Researcher: The binder covers a mostly helical surface, with adjoining loops, on 50S ribosomal protein L7ae from Atribacterota.

The target sequence is: MGLEELRTAKRVVGMRETQRAIERGRAKKVFVALDVDAPIREAIVALAREKNVPVEYVENARELGRVCGIEVRSSCAAIVEEQKG

The starting 69-residue minibinder is: PSPEEEERARQADEMLFAIFLAFEVARRGLERFAERGGHLSPEERRILMILLRVAFEGRRIYHENFLSG

The predicted pose of the binder on its target:
Amino acid sequence: MGLEELRTAKRVVGMRETQRAIERGRAKKVFVALDVDAPIREAIVALAREKNVPVEYVENARELGRVCGIEVRSSCAAIVEEQKG
Amino acid sequence: PSPEEEERARQADEMLFAIFLAFEVARRGLERFAERGGHLSPEERRILMILLRVAFEGRRIYHENFLSG
Repeated sequence: MGLEELRTAKRVVGMRETQRAIERGRAKKVFVALDVDAPIREAIVALAREKNVPVEYVENARELGRVCGIEVRSSCAAIVEEQKG
Repeated sequence: PSPEEEERARQADEMLFAIFLAFEVARRGLERFAERGGHLSPEERRILMILLRVAFEGRRIYHENFLSG
């Protein structure tokens, strides 16, 4: 399951942060919840496809938020490349 | 505001963002169309149609959710 990968990796959570990461070329993989309204899901997926970022679906937004360490549901998240200093 | 109202507000905000994102990605697709002399692959056409549907359906859901209170 890809969710364990998300738990241990550098990540961003939420639609705006995920969109920003994809746009800036920082996103390695995007996770999208299946139990959100289709427009929300499809918009993020379309952006990821445009930027050639792999997408993995997860069953629900509550679990996605929990794995990312937040108390609320999240429709999507992304694993991002590490910044090297 | 009640927990229900807060959740509805969060959902409305997320839906509005999805609508703007769909239009932005569609706009970029049309820009590529122009750059390639008016050629869209069948896949690109399908994606564009999906994005337009996302924008229309998202807007409808937003109005119903926001106005139905």

How do they meet?

Modeller: Two binder helices lie across a hydrophobic patch that includes target P39, I40, A43 and L47, bordered by charged side chains. All structures and binding outcomes here are computed, not measured.

Researcher: How would M15A with L51F change the binder's engagement with the target?

Modeller: Predicted engagement weakens greatly. In the starting binder, M15 on helix 1 rests against target D37, P39 and I40, and L51 on helix 2 meets target A46. The variant has no reliable pose, so lost packing and added bulk both remain possible causes.

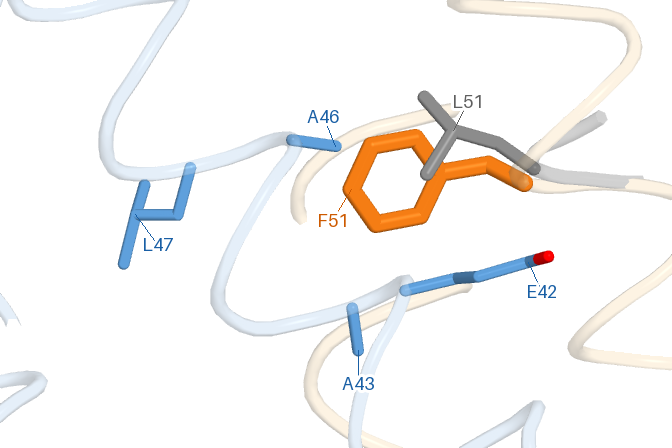
L51F near target E42, A43, A46 and L47, with the old side chain gray, the new one orange and target residues blue. These views use one predicted model apiece and draw its polar contacts as dashes; the description keeps to bonds found in a majority of the models.

Researcher: Is I50L with N65R deleterious to binding?

Modeller: No, it is predicted to be advantageous. On helix 2, L50 only grazes target E42, where isoleucine packs. R65 forms a salt bridge with target D37, whereas asparagine has no steady partner. That bridge may explain the gain, though neither mutation is isolated. Both enter the parent sequence, the baseline for the next round.

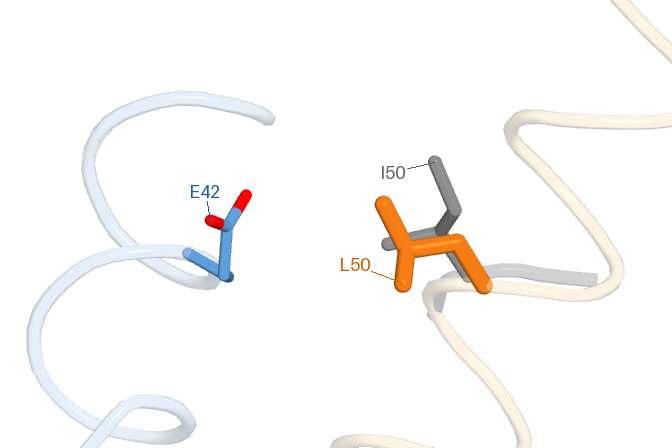
I50L beside target E42.

Researcher: Characterise the binding outcome of V54T.

Modeller: Predicted binding is severely impaired. V54 on helix 2 lies against target P39 and E42. Threonine replaces a methyl with a hydroxyl, but the variant cannot be placed confidently, so contacts leave the cause open.

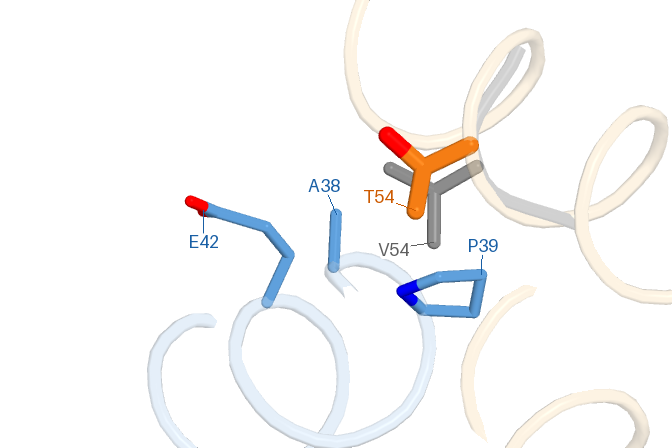
V54T laid onto the parent's pose, with target A38, P39 and E42.

Researcher: Compared with the parent sequence, does F20R improve binding?

Modeller: No, modelled binding declines sharply, with no dependable pose. F20 on helix 1 has no steady target contact, so it may instead support the binder's own fold.

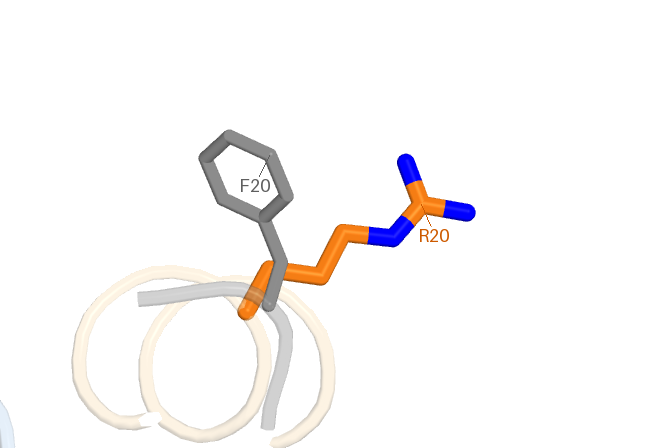
F20R laid onto the parent's pose, with no target residue close enough to draw.

Researcher: Is A18V with V54D bad news for binding?

Modeller: Yes, predicted binding suffers badly, and the pose is uncertain. A18 on helix 1 nestles against target M15 and I40, where valine may not fit. Aspartate at 54 would put negative charge beside target E42. Either could be responsible.

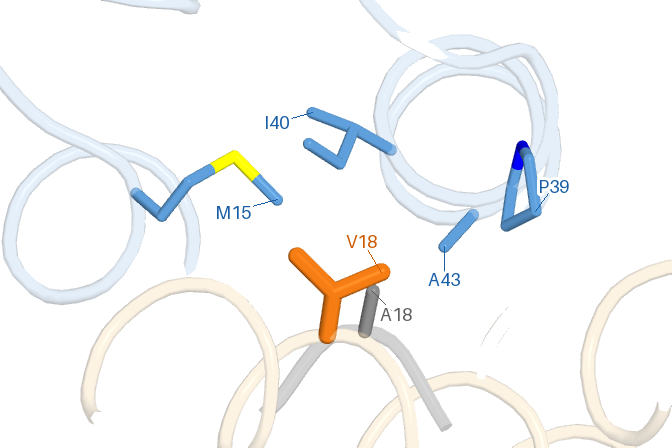
A18V among target M15, P39, I40 and A43.

Researcher: True or false: A22V binds less tightly than the parent sequence.

Modeller: True, it is predicted to bind far less tightly. A22 on helix 1 just brushes target A43, and the variant finds no convincing pose. There is probably too little room for a branched side chain.

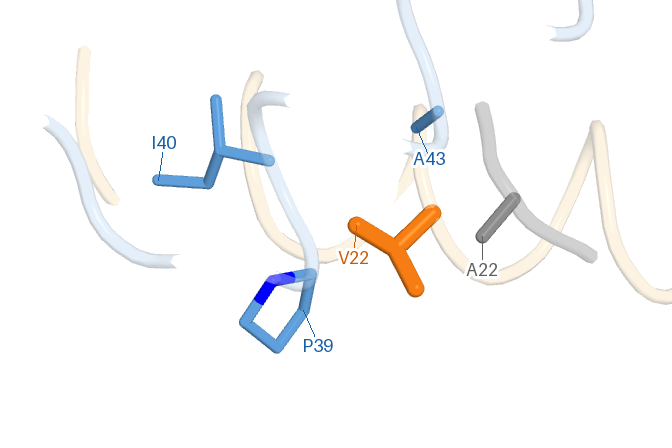
A22V near target P39, I40 and A43.

Researcher: How would E57K change engagement?

Modeller: Computed engagement stays about the same, and the mutation is not kept. Both side chains reach from helix 2 to target P39, suggesting that their methylene groups serve this contact whatever the charge.

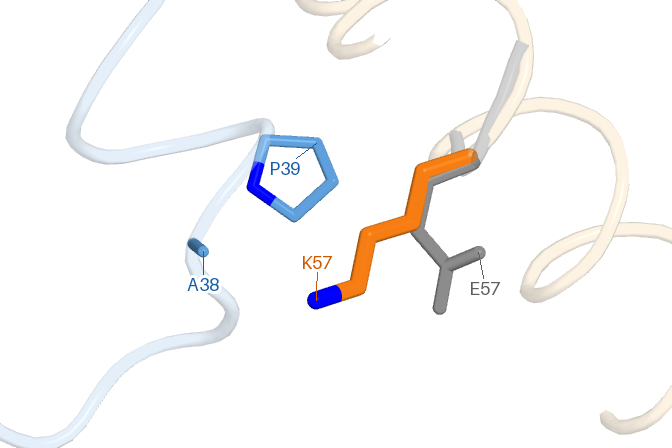
E57K beside target A38 and P39.

Researcher: Is L21F deleterious?

Modeller: Yes, strongly so in the prediction. L21 on helix 1 fits among target Q19, A43, I44 and L47. Phenylalanine keeps only Q19 and L47 of these, and binder V25 loses target L47. The rigid ring apparently cannot settle as deeply as leucine.

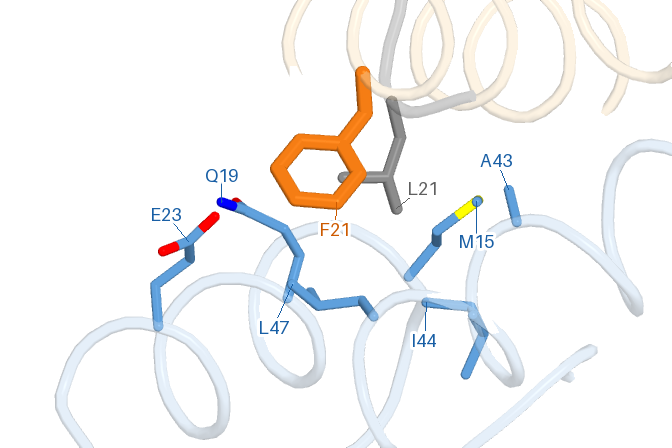
L21F among target Q19, A43, I44 and L47.

Researcher: Characterise the outcome of V54T with F56A.

Modeller: Predicted binding improves, and both join the parent sequence. T54 retains valine's packing against target P39 and E42 and adds a hydrogen bond to that glutamate. Position 56, also on helix 2, has no steady target contact before or after. Since V54T alone fares badly, F56A changes how threonine is tolerated, perhaps by letting the helices settle differently.

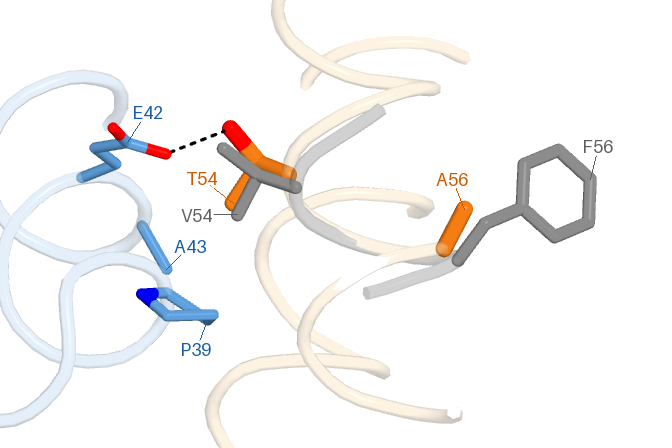
V54T and F56A with target P39, E42 and A43.

Researcher: Does M15F with T54W improve on the parent sequence?

Modeller: No, expected binding declines steeply. Binder F15 loses methionine's contact with target P39, while W54 reaches target A38 but gives up the hydrogen bond to target E42. Binder I61 also leaves target D37 and P39, so the larger rings may push the surfaces apart.

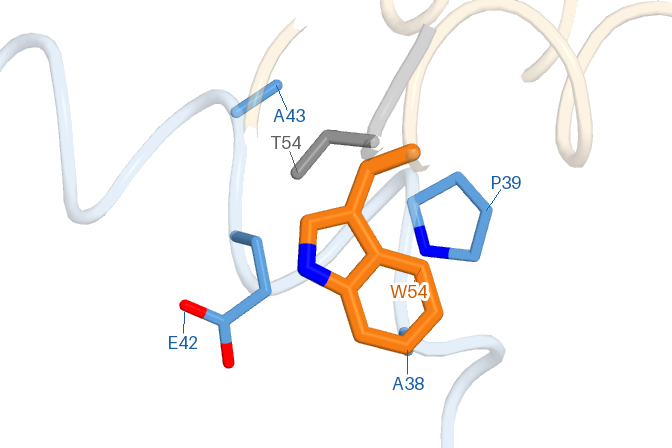
T54W against target A38, P39, E42 and A43.

Researcher: Is R28D with E57D bad news?

Modeller: Yes, predicted binding suffers. R28 on helix 1 forms salt bridges with target E23 and E50, whereas aspartate loses both and sets a like charge near target E23. The shorter D57 scarcely reaches target P39. Charge reversal is a plausible cause, but is not isolated.

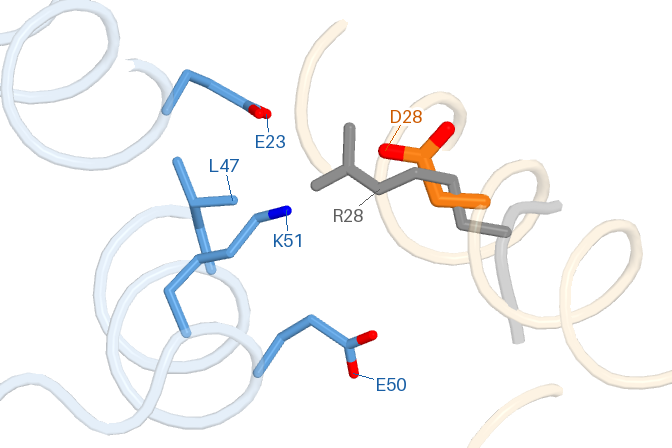
R28D near target E23, L47, E50 and K51.

Researcher: True or false: R8A with D13E binds less tightly than the parent sequence.

Modeller: True, far less tightly by prediction. On helix 1, position 8 has no steady target contact either way, while E13 loses aspartate's salt bridge with target R16. Binder R10 also loses target V72. Either mutation might shift this end of the helix.

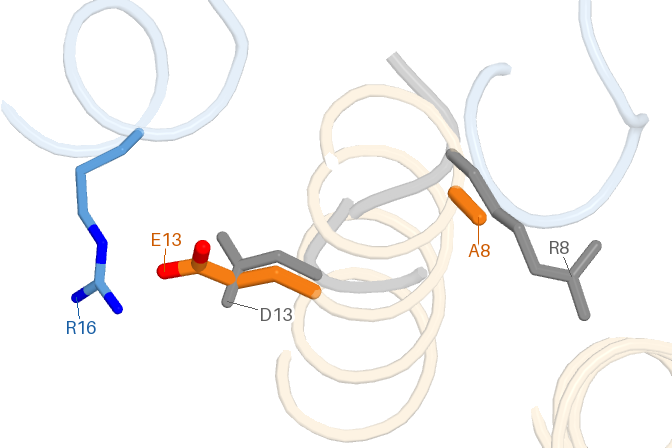
D13E and R8A with target R16.

Researcher: How would E57I with R65D change engagement?

Modeller: Modelled engagement weakens greatly. Binder position 57 loses target P39, and position 65 loses its bridge to target D37, which an aspartate would tend to repel. Binder L21 and T54 also shed some packing, suggesting a wider disturbance.

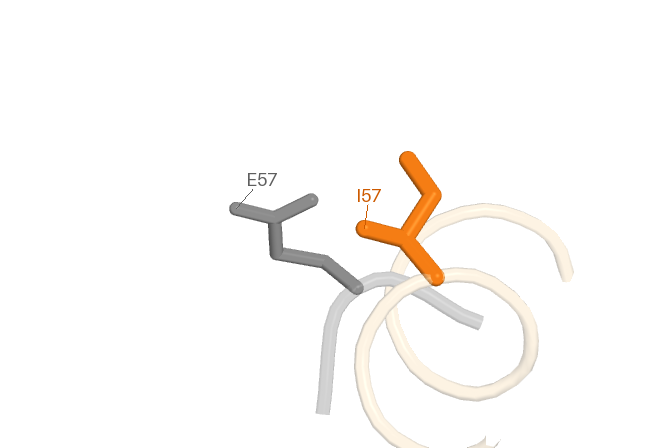
E57I with the old binder laid onto the new pose and no target residue close enough to draw.

Researcher: Is D13E with V25T deleterious?

Modeller: Yes, the predicted loss is large. E13 only skims target R16 instead of bridging to it. V25 on helix 1 sits against target L47 and E50, while the more polar threonine makes only glancing contact with target A46 and E50. D13E recurs in a poor variant, but its own share is unknown.

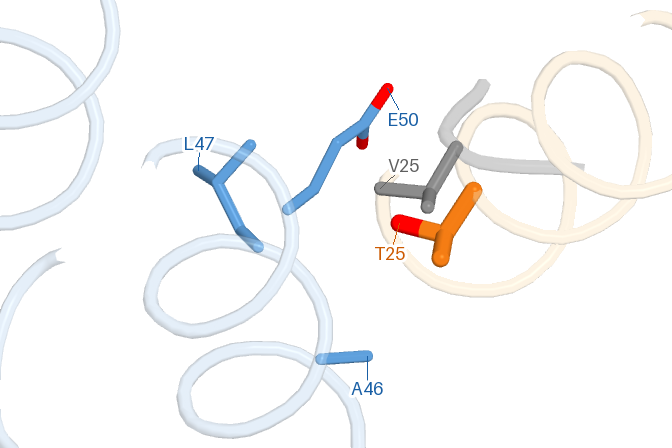
V25T near target A46, L47 and E50.

Researcher: Characterise the outcome of E7Y with M15Y.

Modeller: Computed binding is severely impaired. On helix 1, Y7 firms up a faint contact with target R73, and Y15 keeps methionine's partners while hydrogen bonding to target D37. However, binder T54 loses its hydrogen bond to target E42, and I61 loses target D37. The local gains may come at helix 2's expense.

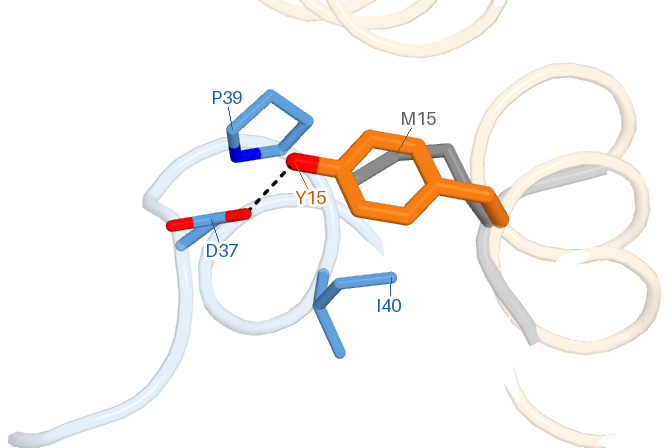
M15Y against target D37, P39 and I40.

Researcher: Does S68N improve on the parent sequence?

Modeller: No, predicted binding is on a par, so the parent stays. Neither side chain at this loop position steadily contacts the target. The bridge from binder D13 to target R16 disappears, which suggests it is dispensable.

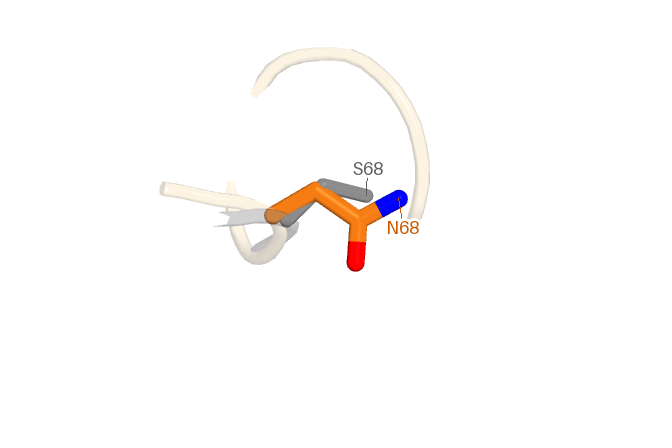
S68N, with no target residue close enough to draw.

Researcher: Is V25L with R65Y bad news?

Modeller: Yes, expected binding suffers heavily, with no trustworthy pose. Leucine may crowd valine's place against target L47 and E50, and tyrosine lacks the charge to replace arginine's bridge with target D37.

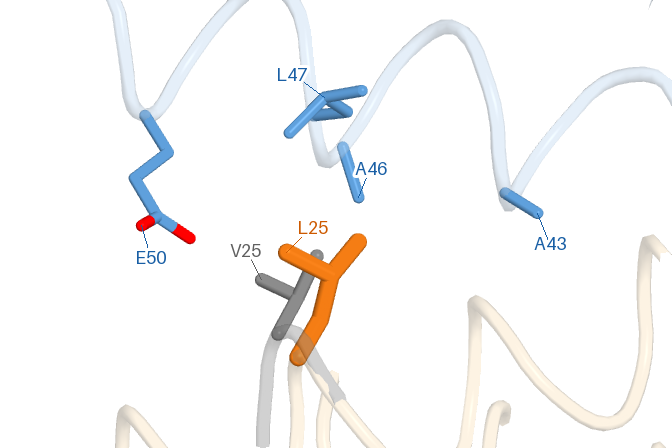
V25L near target A43, A46, L47 and E50.

Researcher: True or false: L51A binds less tightly than the parent sequence.

Modeller: False, it is predicted to bind more tightly and is carried forward. Both side chains only brush target A46. With alanine, binder V25 gains target A46, and binder I47 gains target R49 and E50, although binder R10, E14 and I61 lose some packing. Less bulk may let this end of the interface close.

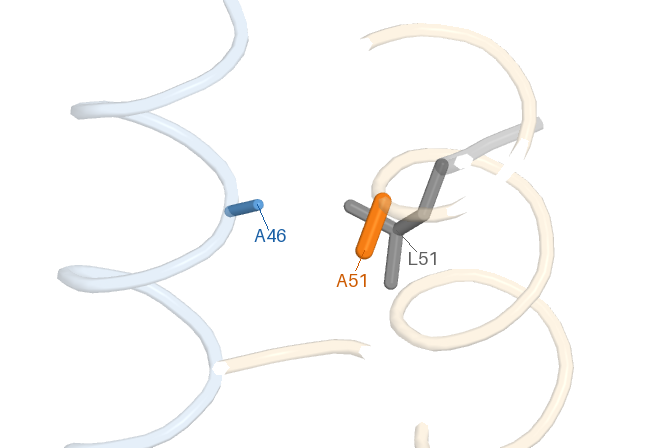
L51A beside target A46.

Researcher: How would F17Y with A51L change engagement?

Modeller: Predicted engagement weakens greatly. Y17 on helix 1 keeps phenylalanine's packing against target M15, R16 and Q19, adding a hydrogen bond to that glutamine. L51 still only grazes target A46, but binder V25 loses that residue and binder E43 loses its bridge to target R49. Restoring leucine probably contributes, leaving tyrosine's effect unresolved.

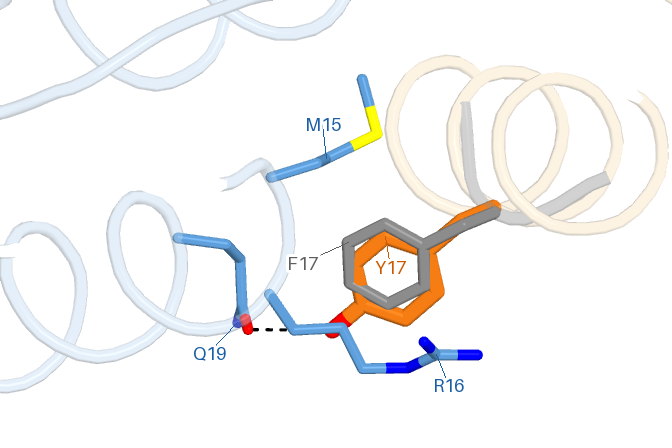
F17Y against target M15, R16 and Q19.

Researcher: Which design comes out best overall?

Modeller: The one carrying I50L, L51A, V54T, F56A and N65R. Its interface is confidently modelled, and its predicted binding is far better than the starting design's.

Its sequence is: PSPEEEERARQADEMLFAIFLAFEVARRGLERFAERGGHLSPEERRILMLALRTAAEGRRIYHERFLSG

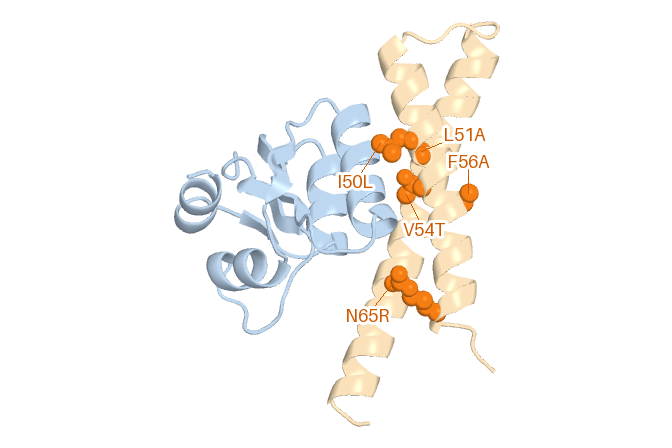
The final complex, with the target pale blue, the binder pale orange and side chains that differ from the start as orange spheres.

Researcher: What does this target want from a binder?

Modeller: The predictions favor a closely fitted hydrophobic centre. On helix 1, that means flexible M15 over target P39 and I40, aromatic F17 against target M15, R16 and Q19, and aliphatic L21 and V25 around target L47, with small alanines at 18 and 22. On helix 2, I47, L50 and I61 supply packing, while position 51 does better small. T54 hydrogen bonds to target E42, but is favored only alongside A56.

Around the edge, they favor complementary charges: binder R28 facing target E23 and E50, R32 facing target E50, E43 facing target R49, and R65 facing target D37.

They argue against extra bulk at binder 21 and 22, and against replacing F20 with arginine despite its lack of steady target contact. Less certainly, because the mutations come in pairs, they disfavor aromatic rings at binder 15 and 54 and aspartate at 28, 54 or 65. An added hydrogen bond is no assurance of better predicted binding when contacts elsewhere are lost.